Mutating a nanobody against an Alba-like domain protein

How can a binder cover greasy side chains when charged ones lie right beside them? This site on the DNA/RNA-binding protein Alba-like domain-containing protein from Heterotrichida mixes the two kinds across helices and strands, and burying a charge without a partner usually carries a cost. All structures and binding effects described here were predicted by a model, and none was measured.

Target sequence: MERNKEVRVGLSKPYTSYVGASKEILKETGNVELHGLGEATANAVRAGEMLCSLGYATLEKFETLSVSEPDRSGVSRTRAKVIIKLTKAAGFDKAYDDFKNSRTNKKE

Starting nanobody: QWQLVESGGGLVQAGGSLRLSCTASGRPISTDLMGWYRQTAGNEREWVAFILSSGFLVYADSVKGRFTISRDNAKNTVYLQMNSLKPEDTAVYYCARYVFNPRSESGSDYWGQGTPVTVSS

Backbone model:
Amino acid sequence: MERNKEVRVGLSKPYTSYVGASKEILKETGNVELHGLGEATANAVRAGEMLCSLGYATLEKFETLSVSEPDRSGVSRTRAKVIIKLTKAAGFDKAYDDFKNSRTNKKE
Amino acid sequence: QWQLVESGGGLVQAGGSLRLSCTASGRPISTDLMGWYRQTAGNEREWVAFILSSGFLVYADSVKGRFTISRDNAKNTVYLQMNSLKPEDTAVYYCARYVFNPRSESGSDYWGQGTPVTVSS
Repeated sequence: MERNKEVRVGLSKPYTSYVGASKEILKETGNVELHGLGEATANAVRAGEMLCSLGYATLEKFETLSVSEPDRSGVSRTRAKVIIKLTKAAGFDKAYDDFKNSRTNKKE
Repeated sequence: QWQLVESGGGLVQAGGSLRLSCTASGRPISTDLMGWYRQTAGNEREWVAFILSSGFLVYADSVKGRFTISRDNAKNTVYLQMNSLKPEDTAVYYCARYVFNPRSESGSDYWGQGTPVTVSS
């Protein structure tokens, strides 16, 4: 099964769940793409910024697109889409292991 | 104490312009993700614009081409320039600041109290 670097970010899950998924993709492949459409753009941006801020990733490319799709009433409209391409940061392994060890040591 | 204070809202005719300001107290905003949201009565708060820590700008479809987000780090302030206003832009506008915690891998969201904008037809 081919590894999929694409993470389709939606509205039904908290943005932090996409952070977790992205860390595993970064670990395995070295790259991840966050895709956000319309209202989900906010979650994609927050997840991408968190990954970079926490030292897991560096921003390689930020793309904005316009996509024409039917809305819930069937009327076609243009919607914003973002594609956030991230690469594994030099400090990824340390950040990944530090968080994993922190959770193990903080059992309550 | 972390605070965000919005200002610049009010009543404006359709086609008009307003500039909202959001001034943060405490630490500089220069490395934080900052954004604007809006909320109409009976609806969920919707995002309007973000300015990324890198300075990259992102807009919701409904405001692209009409609204501009910017940051003045010396004043610790984020702006929303709103042009070509429409009655559907009527909402309470909220400034948001996101601070990430590496130990818990969580985010803390800080919100202003909101500044009302009414666009009359």

Residues are numbered sequentially along each chain, not by an antibody scheme. Initially, binder Leu33 and Leu52 lay against the target helix bearing Val45, Arg46 and Glu49, while CDR3 reached toward target Lys23 and Leu54. Each step mutated the parent, meaning the best design so far.

Step 1. Together, L33Y, F100K, E105W and G107M made predicted binding much weaker. Binder position 33 lost its contact with target Arg46, Lys100 covered less of the target than phenylalanine had, and Trp105 could not keep the salt bridge to target Lys23. The nanobody also shifted, and no single mutation could be blamed.

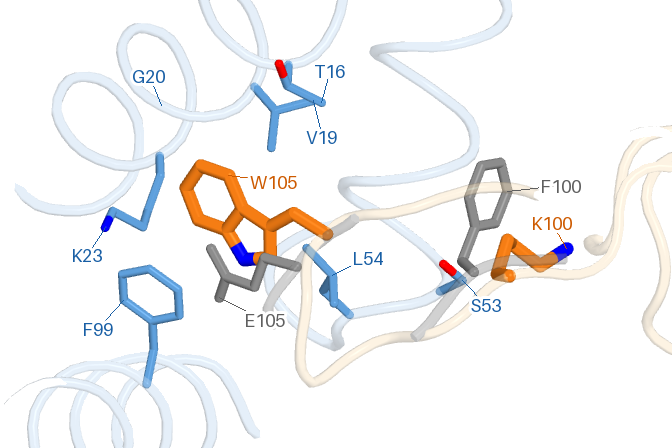
E105W and F100K near target Lys23, Ser53, Leu54 and Phe99, with old side chains gray, new ones orange and target residues blue. These views use one predicted model apiece and draw its polar contacts as dashes; the text counts only contacts that most of the models share.

Step 2. S53T, F56M, S108D and D109A gave a better predicted binder, which became the parent. In CDR2, Thr53 kept the hydrogen bonds to target Glu49, while Met56 only grazed target Phe62, where phenylalanine had rested. Binder Ala109 gave up a salt bridge to target Arg46. The nanobody resettled, bringing framework Tyr37 onto target Ala42 and framework Glu44 onto target Gly38, which may have outweighed the losses.

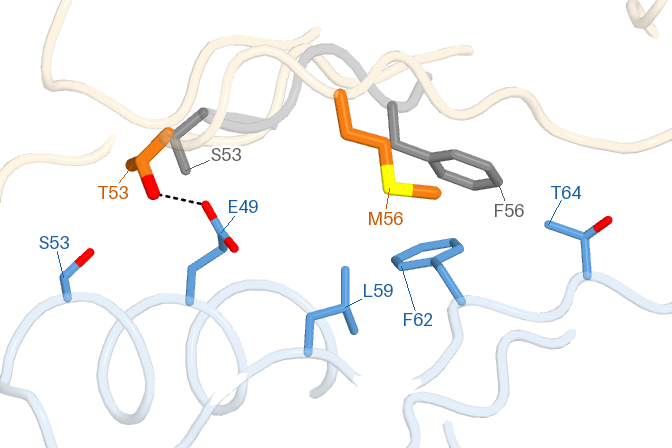
S53T and F56M with target Glu49, Leu59 and Phe62.

Step 3. E105Y was predicted to diminish binding greatly. This CDR3 glutamate had paired with target Lys23, hydrogen-bonded to Tyr56 and lain against Leu54 and Phe99. Tyrosine left that patch and merely brushed target Pro14 and Arg46, as the whole pose moved and the new framework contacts disappeared.

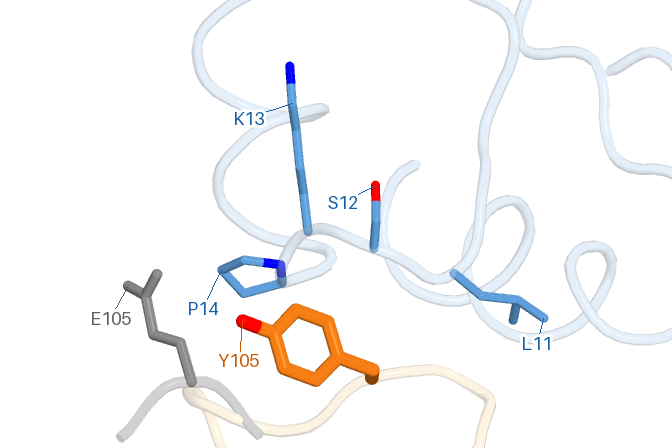
E105Y near target Lys13 and Pro14, with the parent overlaid on the new pose.

Step 4. With G107Y, predicted binding was far weaker. In CDR3, Gly107 had made a backbone hydrogen bond to target Tyr15. Tyrosine replaced it with packing against target Tyr15 and Arg46, but binder Leu33 lost its hold on Arg46, suggesting that the ring crowded its neighbours.

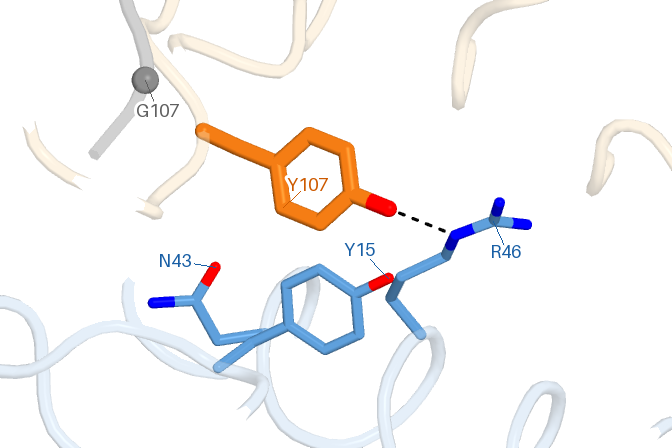
G107Y beside target Tyr15, Asn43 and Arg46, with the parent overlaid on the new pose.

Step 5. Combining L33I, F50V, V58N and E105D produced a much poorer predicted binder. The original residues had touched target Val45, Phe62 and Lys23, among others. Reshaping or shortening all four may have loosened the fit, but the variant could not be placed reliably, so its contacts were unknown.

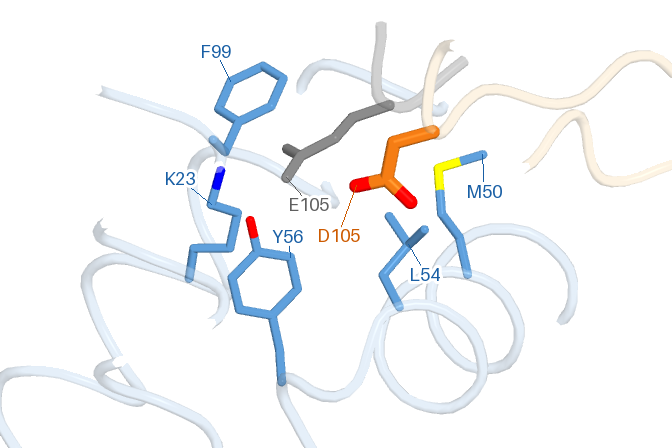
E105D near target Lys23, Leu54 and Tyr56, with the variant superposed on the parent's pose.

Step 6. F100I left predicted binding about the same, and the parent was retained. Both side chains rested on target Met50, so this CDR3 contact apparently did not require an aromatic ring.

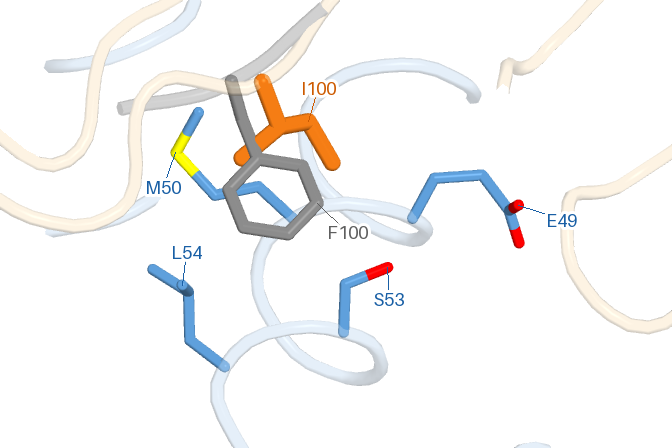
F100I with target Glu49, Met50, Ser53 and Leu54.

Step 7. Predicted binding fell sharply with L33R. The CDR1 leucine had nestled against target Val45, Arg46 and Glu49, and no dependable pose emerged for its replacement. Although arginine could in principle pair with Glu49, it was probably too long and too charged for a spot beside Val45 and Arg46.

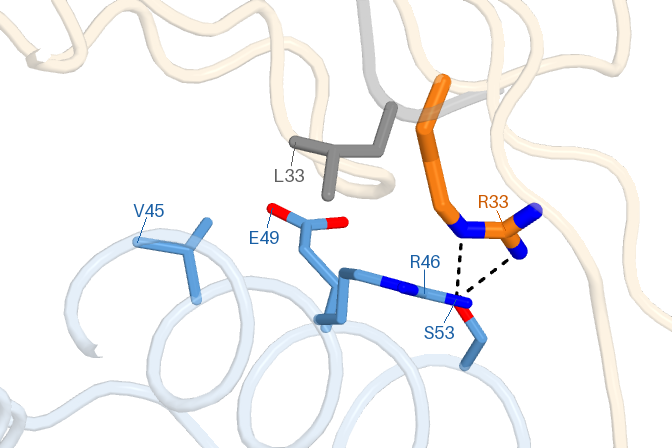
L33R with target Val45, Arg46 and Glu49.

Step 8. The reversal T53S made little difference to predicted binding, so the parent kept Thr53. Both residues carry a hydroxyl, and both bonded to target Glu49 through side chain and backbone. The extra methyl group was therefore unlikely to explain the gain in step 2.

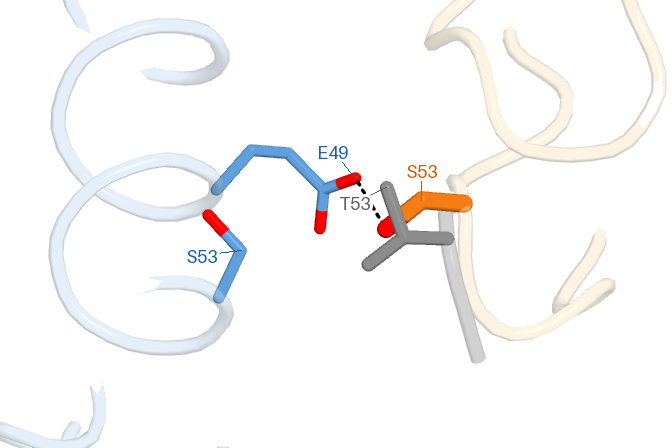
T53S beside target Glu49 and Ser53.

Step 9. L52K, Y59N, Y98Q and R103L were jointly predicted to diminish binding severely. Binder Leu52 had lain against target Glu49 and Phe62, and binder Tyr98 against Arg46, whereas the other two residues hardly reached the target. Losing that packing was a plausible cause, though the modelled complex was too uncertain to show it.

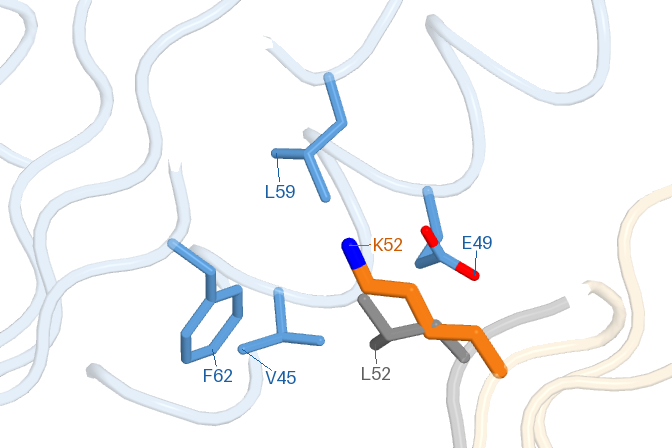
L52K near target Val45, Glu49 and Phe62, with the variant superposed on the parent's pose.

Step 10. After E105Q, predicted binding was essentially unchanged, and the mutation was not kept. Glutamine left the target's Lys23 patch for Pro14, while binder Phe50 and Leu52 gained helix contacts and some other contacts lapsed. The salt bridge thus seemed replaceable, and its loss alone could not readily explain step 3.

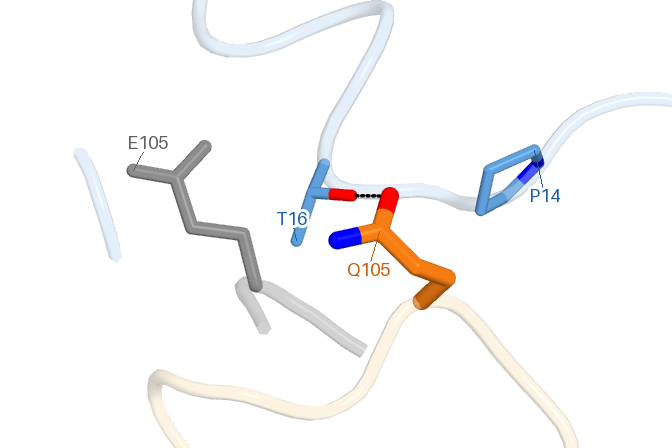
E105Q near target Pro14 and Thr16, with the parent overlaid on the new pose.

Step 11. G107W yielded a far poorer predicted binder. Tryptophan kept the backbone bond to target Tyr15, added one to Arg46 and leaned on both residues. However, binder Glu105 lost its bonds to target Lys23 and Tyr56. As in step 4, added bulk seemed to gain local contacts at the expense of the surrounding fit.

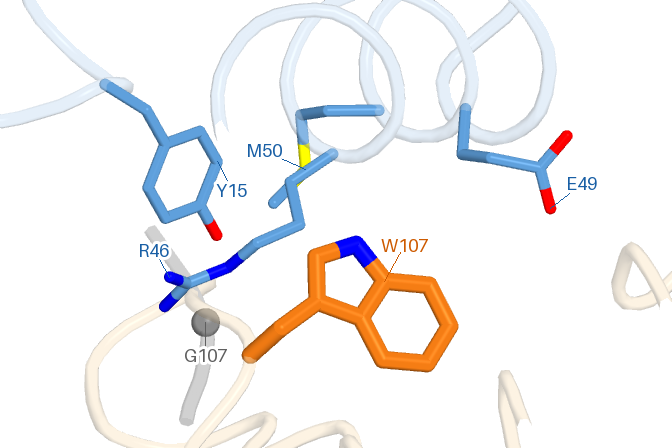
G107W with target Tyr15, Arg46 and Met50.

Step 12. N101H was predicted to boost binding and was carried forward. Neither asparagine nor histidine made a lasting contact with the target, so the contacts did not explain the gain. An effect on the shape of CDR3 was one possibility.

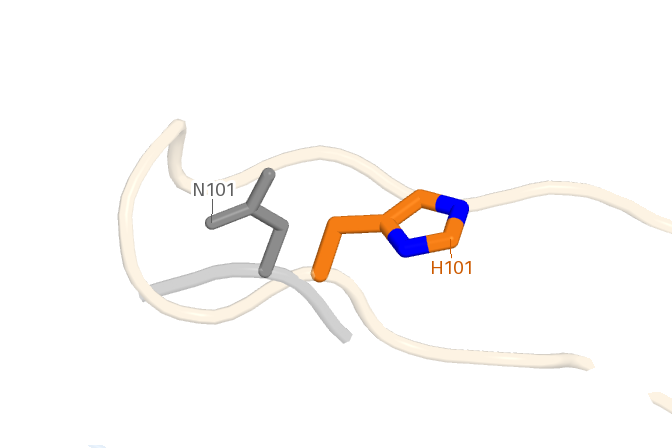
N101H, with no target residue near enough to be drawn.

Step 13. The set L33N, F50L, Y98F and F100N left predicted binding much weaker. Both asparagines hydrogen-bonded to target Glu49, but binder position 33 no longer covered target Val45 and Arg46. Framework Tyr37 also lost its hydrogen bonds to target Thr41 and Ala42, and framework Glu44 its salt bridge to target Arg79. The new polar contacts apparently could not repay these losses.

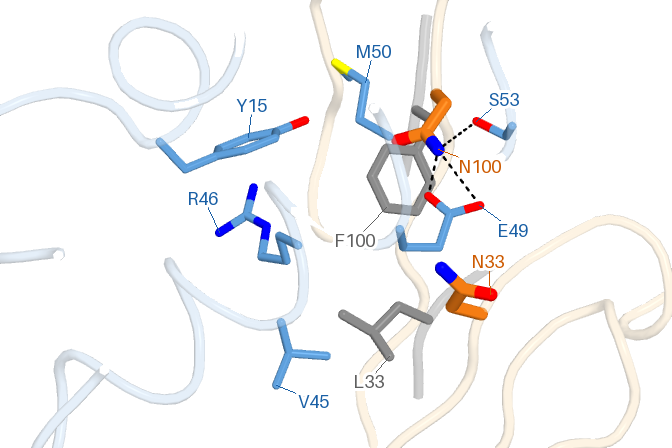
F100N and L33N with target Val45, Arg46, Glu49, Met50 and Ser53.

Step 14. A variant carrying L52F, R103Q, S106D and G107L was a much poorer predicted binder. In the parent, the backbones of Ser106 and Gly107 had both bonded to target Tyr15. The variant had no trustworthy placement, and although the result matched earlier substitutions of Gly107, any of the four mutations could have contributed.

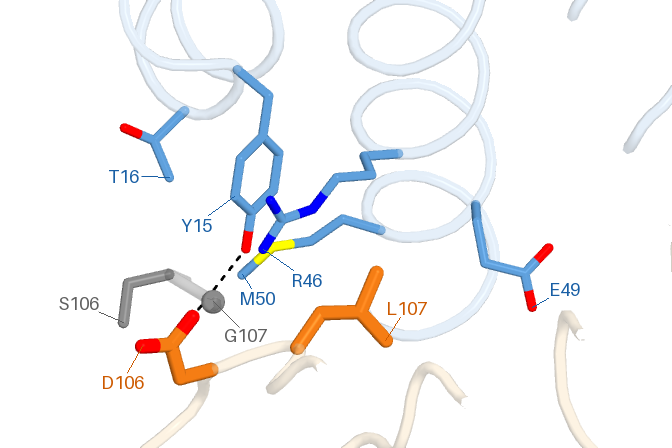
G107L and S106D with target Tyr15, Thr16 and Arg46.

Step 15. Predicted binding was far weaker with L57I, P102R, S106D and G107Y. Binder position 57 stayed out of contact, while Arg102, Asp106 and Tyr107 met target Leu54, Thr16 and Arg46, respectively. Both backbone bonds to target Tyr15 vanished, as did the salt bridge to target Arg79. G107Y had been damaging alone, and its companions did not rescue it.

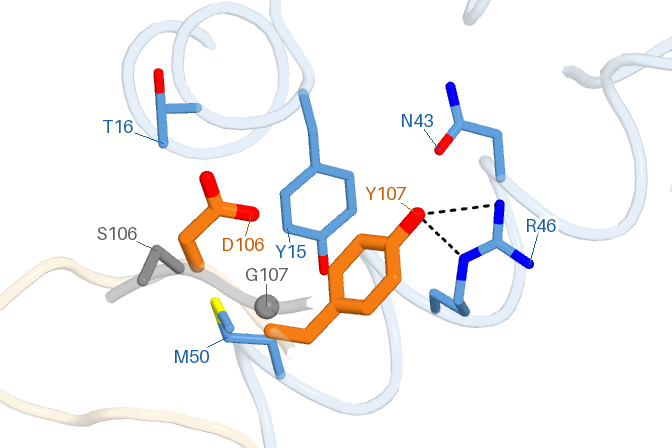
G107Y and S106D with target Tyr15, Thr16, Asn43 and Arg46.

Step 16. Y98F on its own made predicted binding stronger and entered the parent. The CDR3 tyrosine had touched target Ala42 and Arg46, and phenylalanine kept only the Arg46 contact. Removing the hydroxyl may have avoided the cost of burying a polar group. The same mutation had been present in step 13, where any benefit was masked by the others.

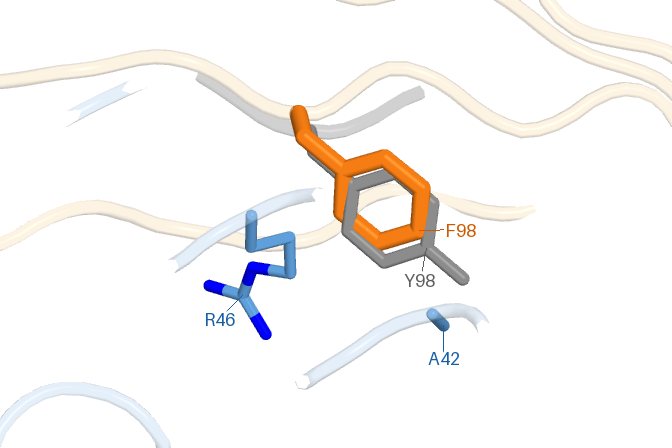
Y98F beside target Ala42 and Arg46.

Step 17. T53Y, M56V, F98D and E105F together were predicted to diminish binding greatly. They removed the small hydroxyl residue facing target Glu49, the ring on Arg46 and the charge paired with Lys23. With no reliable pose for the variant, these possible causes remained conjecture.

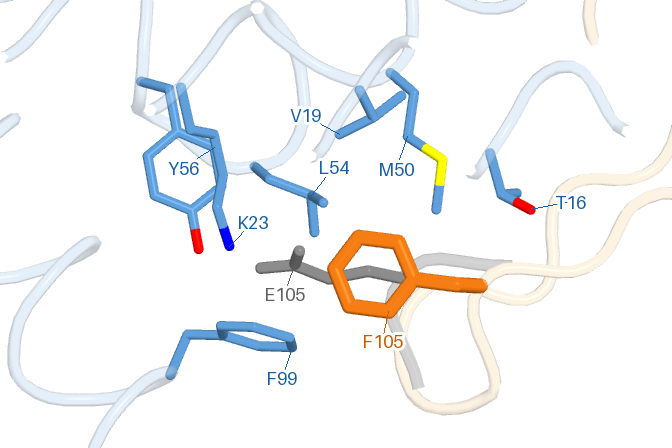
E105F with target Lys23, Leu54, Tyr56 and Phe99.

The best design came from step 16 and was a far better predicted binder than the starting nanobody, with a confidently modelled interface. It carried S53T, F56M, Y98F, N101H, S108D and D109A.

Final nanobody: QWQLVESGGGLVQAGGSLRLSCTASGRPISTDLMGWYRQTAGNEREWVAFILTSGMLVYADSVKGRFTISRDNAKNTVYLQMNSLKPEDTAVYYCARFVFHPRSESGDAYWGQGTPVTVSS

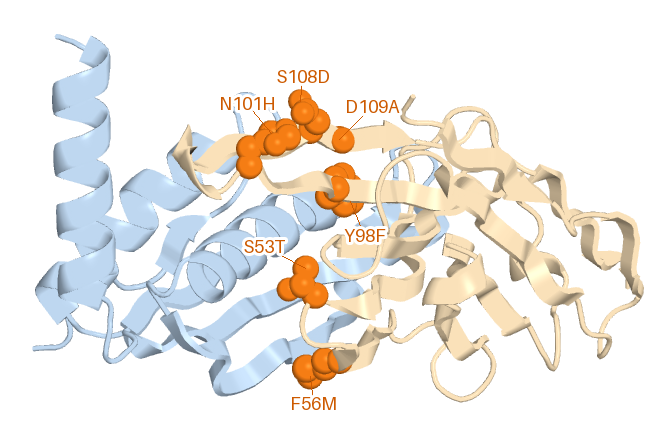
The final complex, with the target pale blue, the binder pale orange and side chains that differ from the start as orange spheres.

Overall, the predictions favored nonpolar cover for the target's helix, even around its charged residues. That meant leucine at binder position 33 against target Val45, Arg46 and Glu49, phenylalanine at 98 against Arg46, and phenylalanine or isoleucine at 100 against Met50. Binder Trp47, Phe50, Leu52 and Val58 extended this cover from the helix to the strand bearing target Phe62.

Around that core, the favored designs had serine or threonine at binder position 53 for target Glu49, and glycine at 107, whose backbone met target Tyr15. Framework Tyr37, Glu44 and Asp61 added polar contacts, position 105 accepted glutamate or glutamine, and histidine was preferred to asparagine at 101. The predictions argued against arginine at 33, tyrosine at 105 and large rings at 107, and, less directly, against trading several nonpolar contacts for polar ones at once.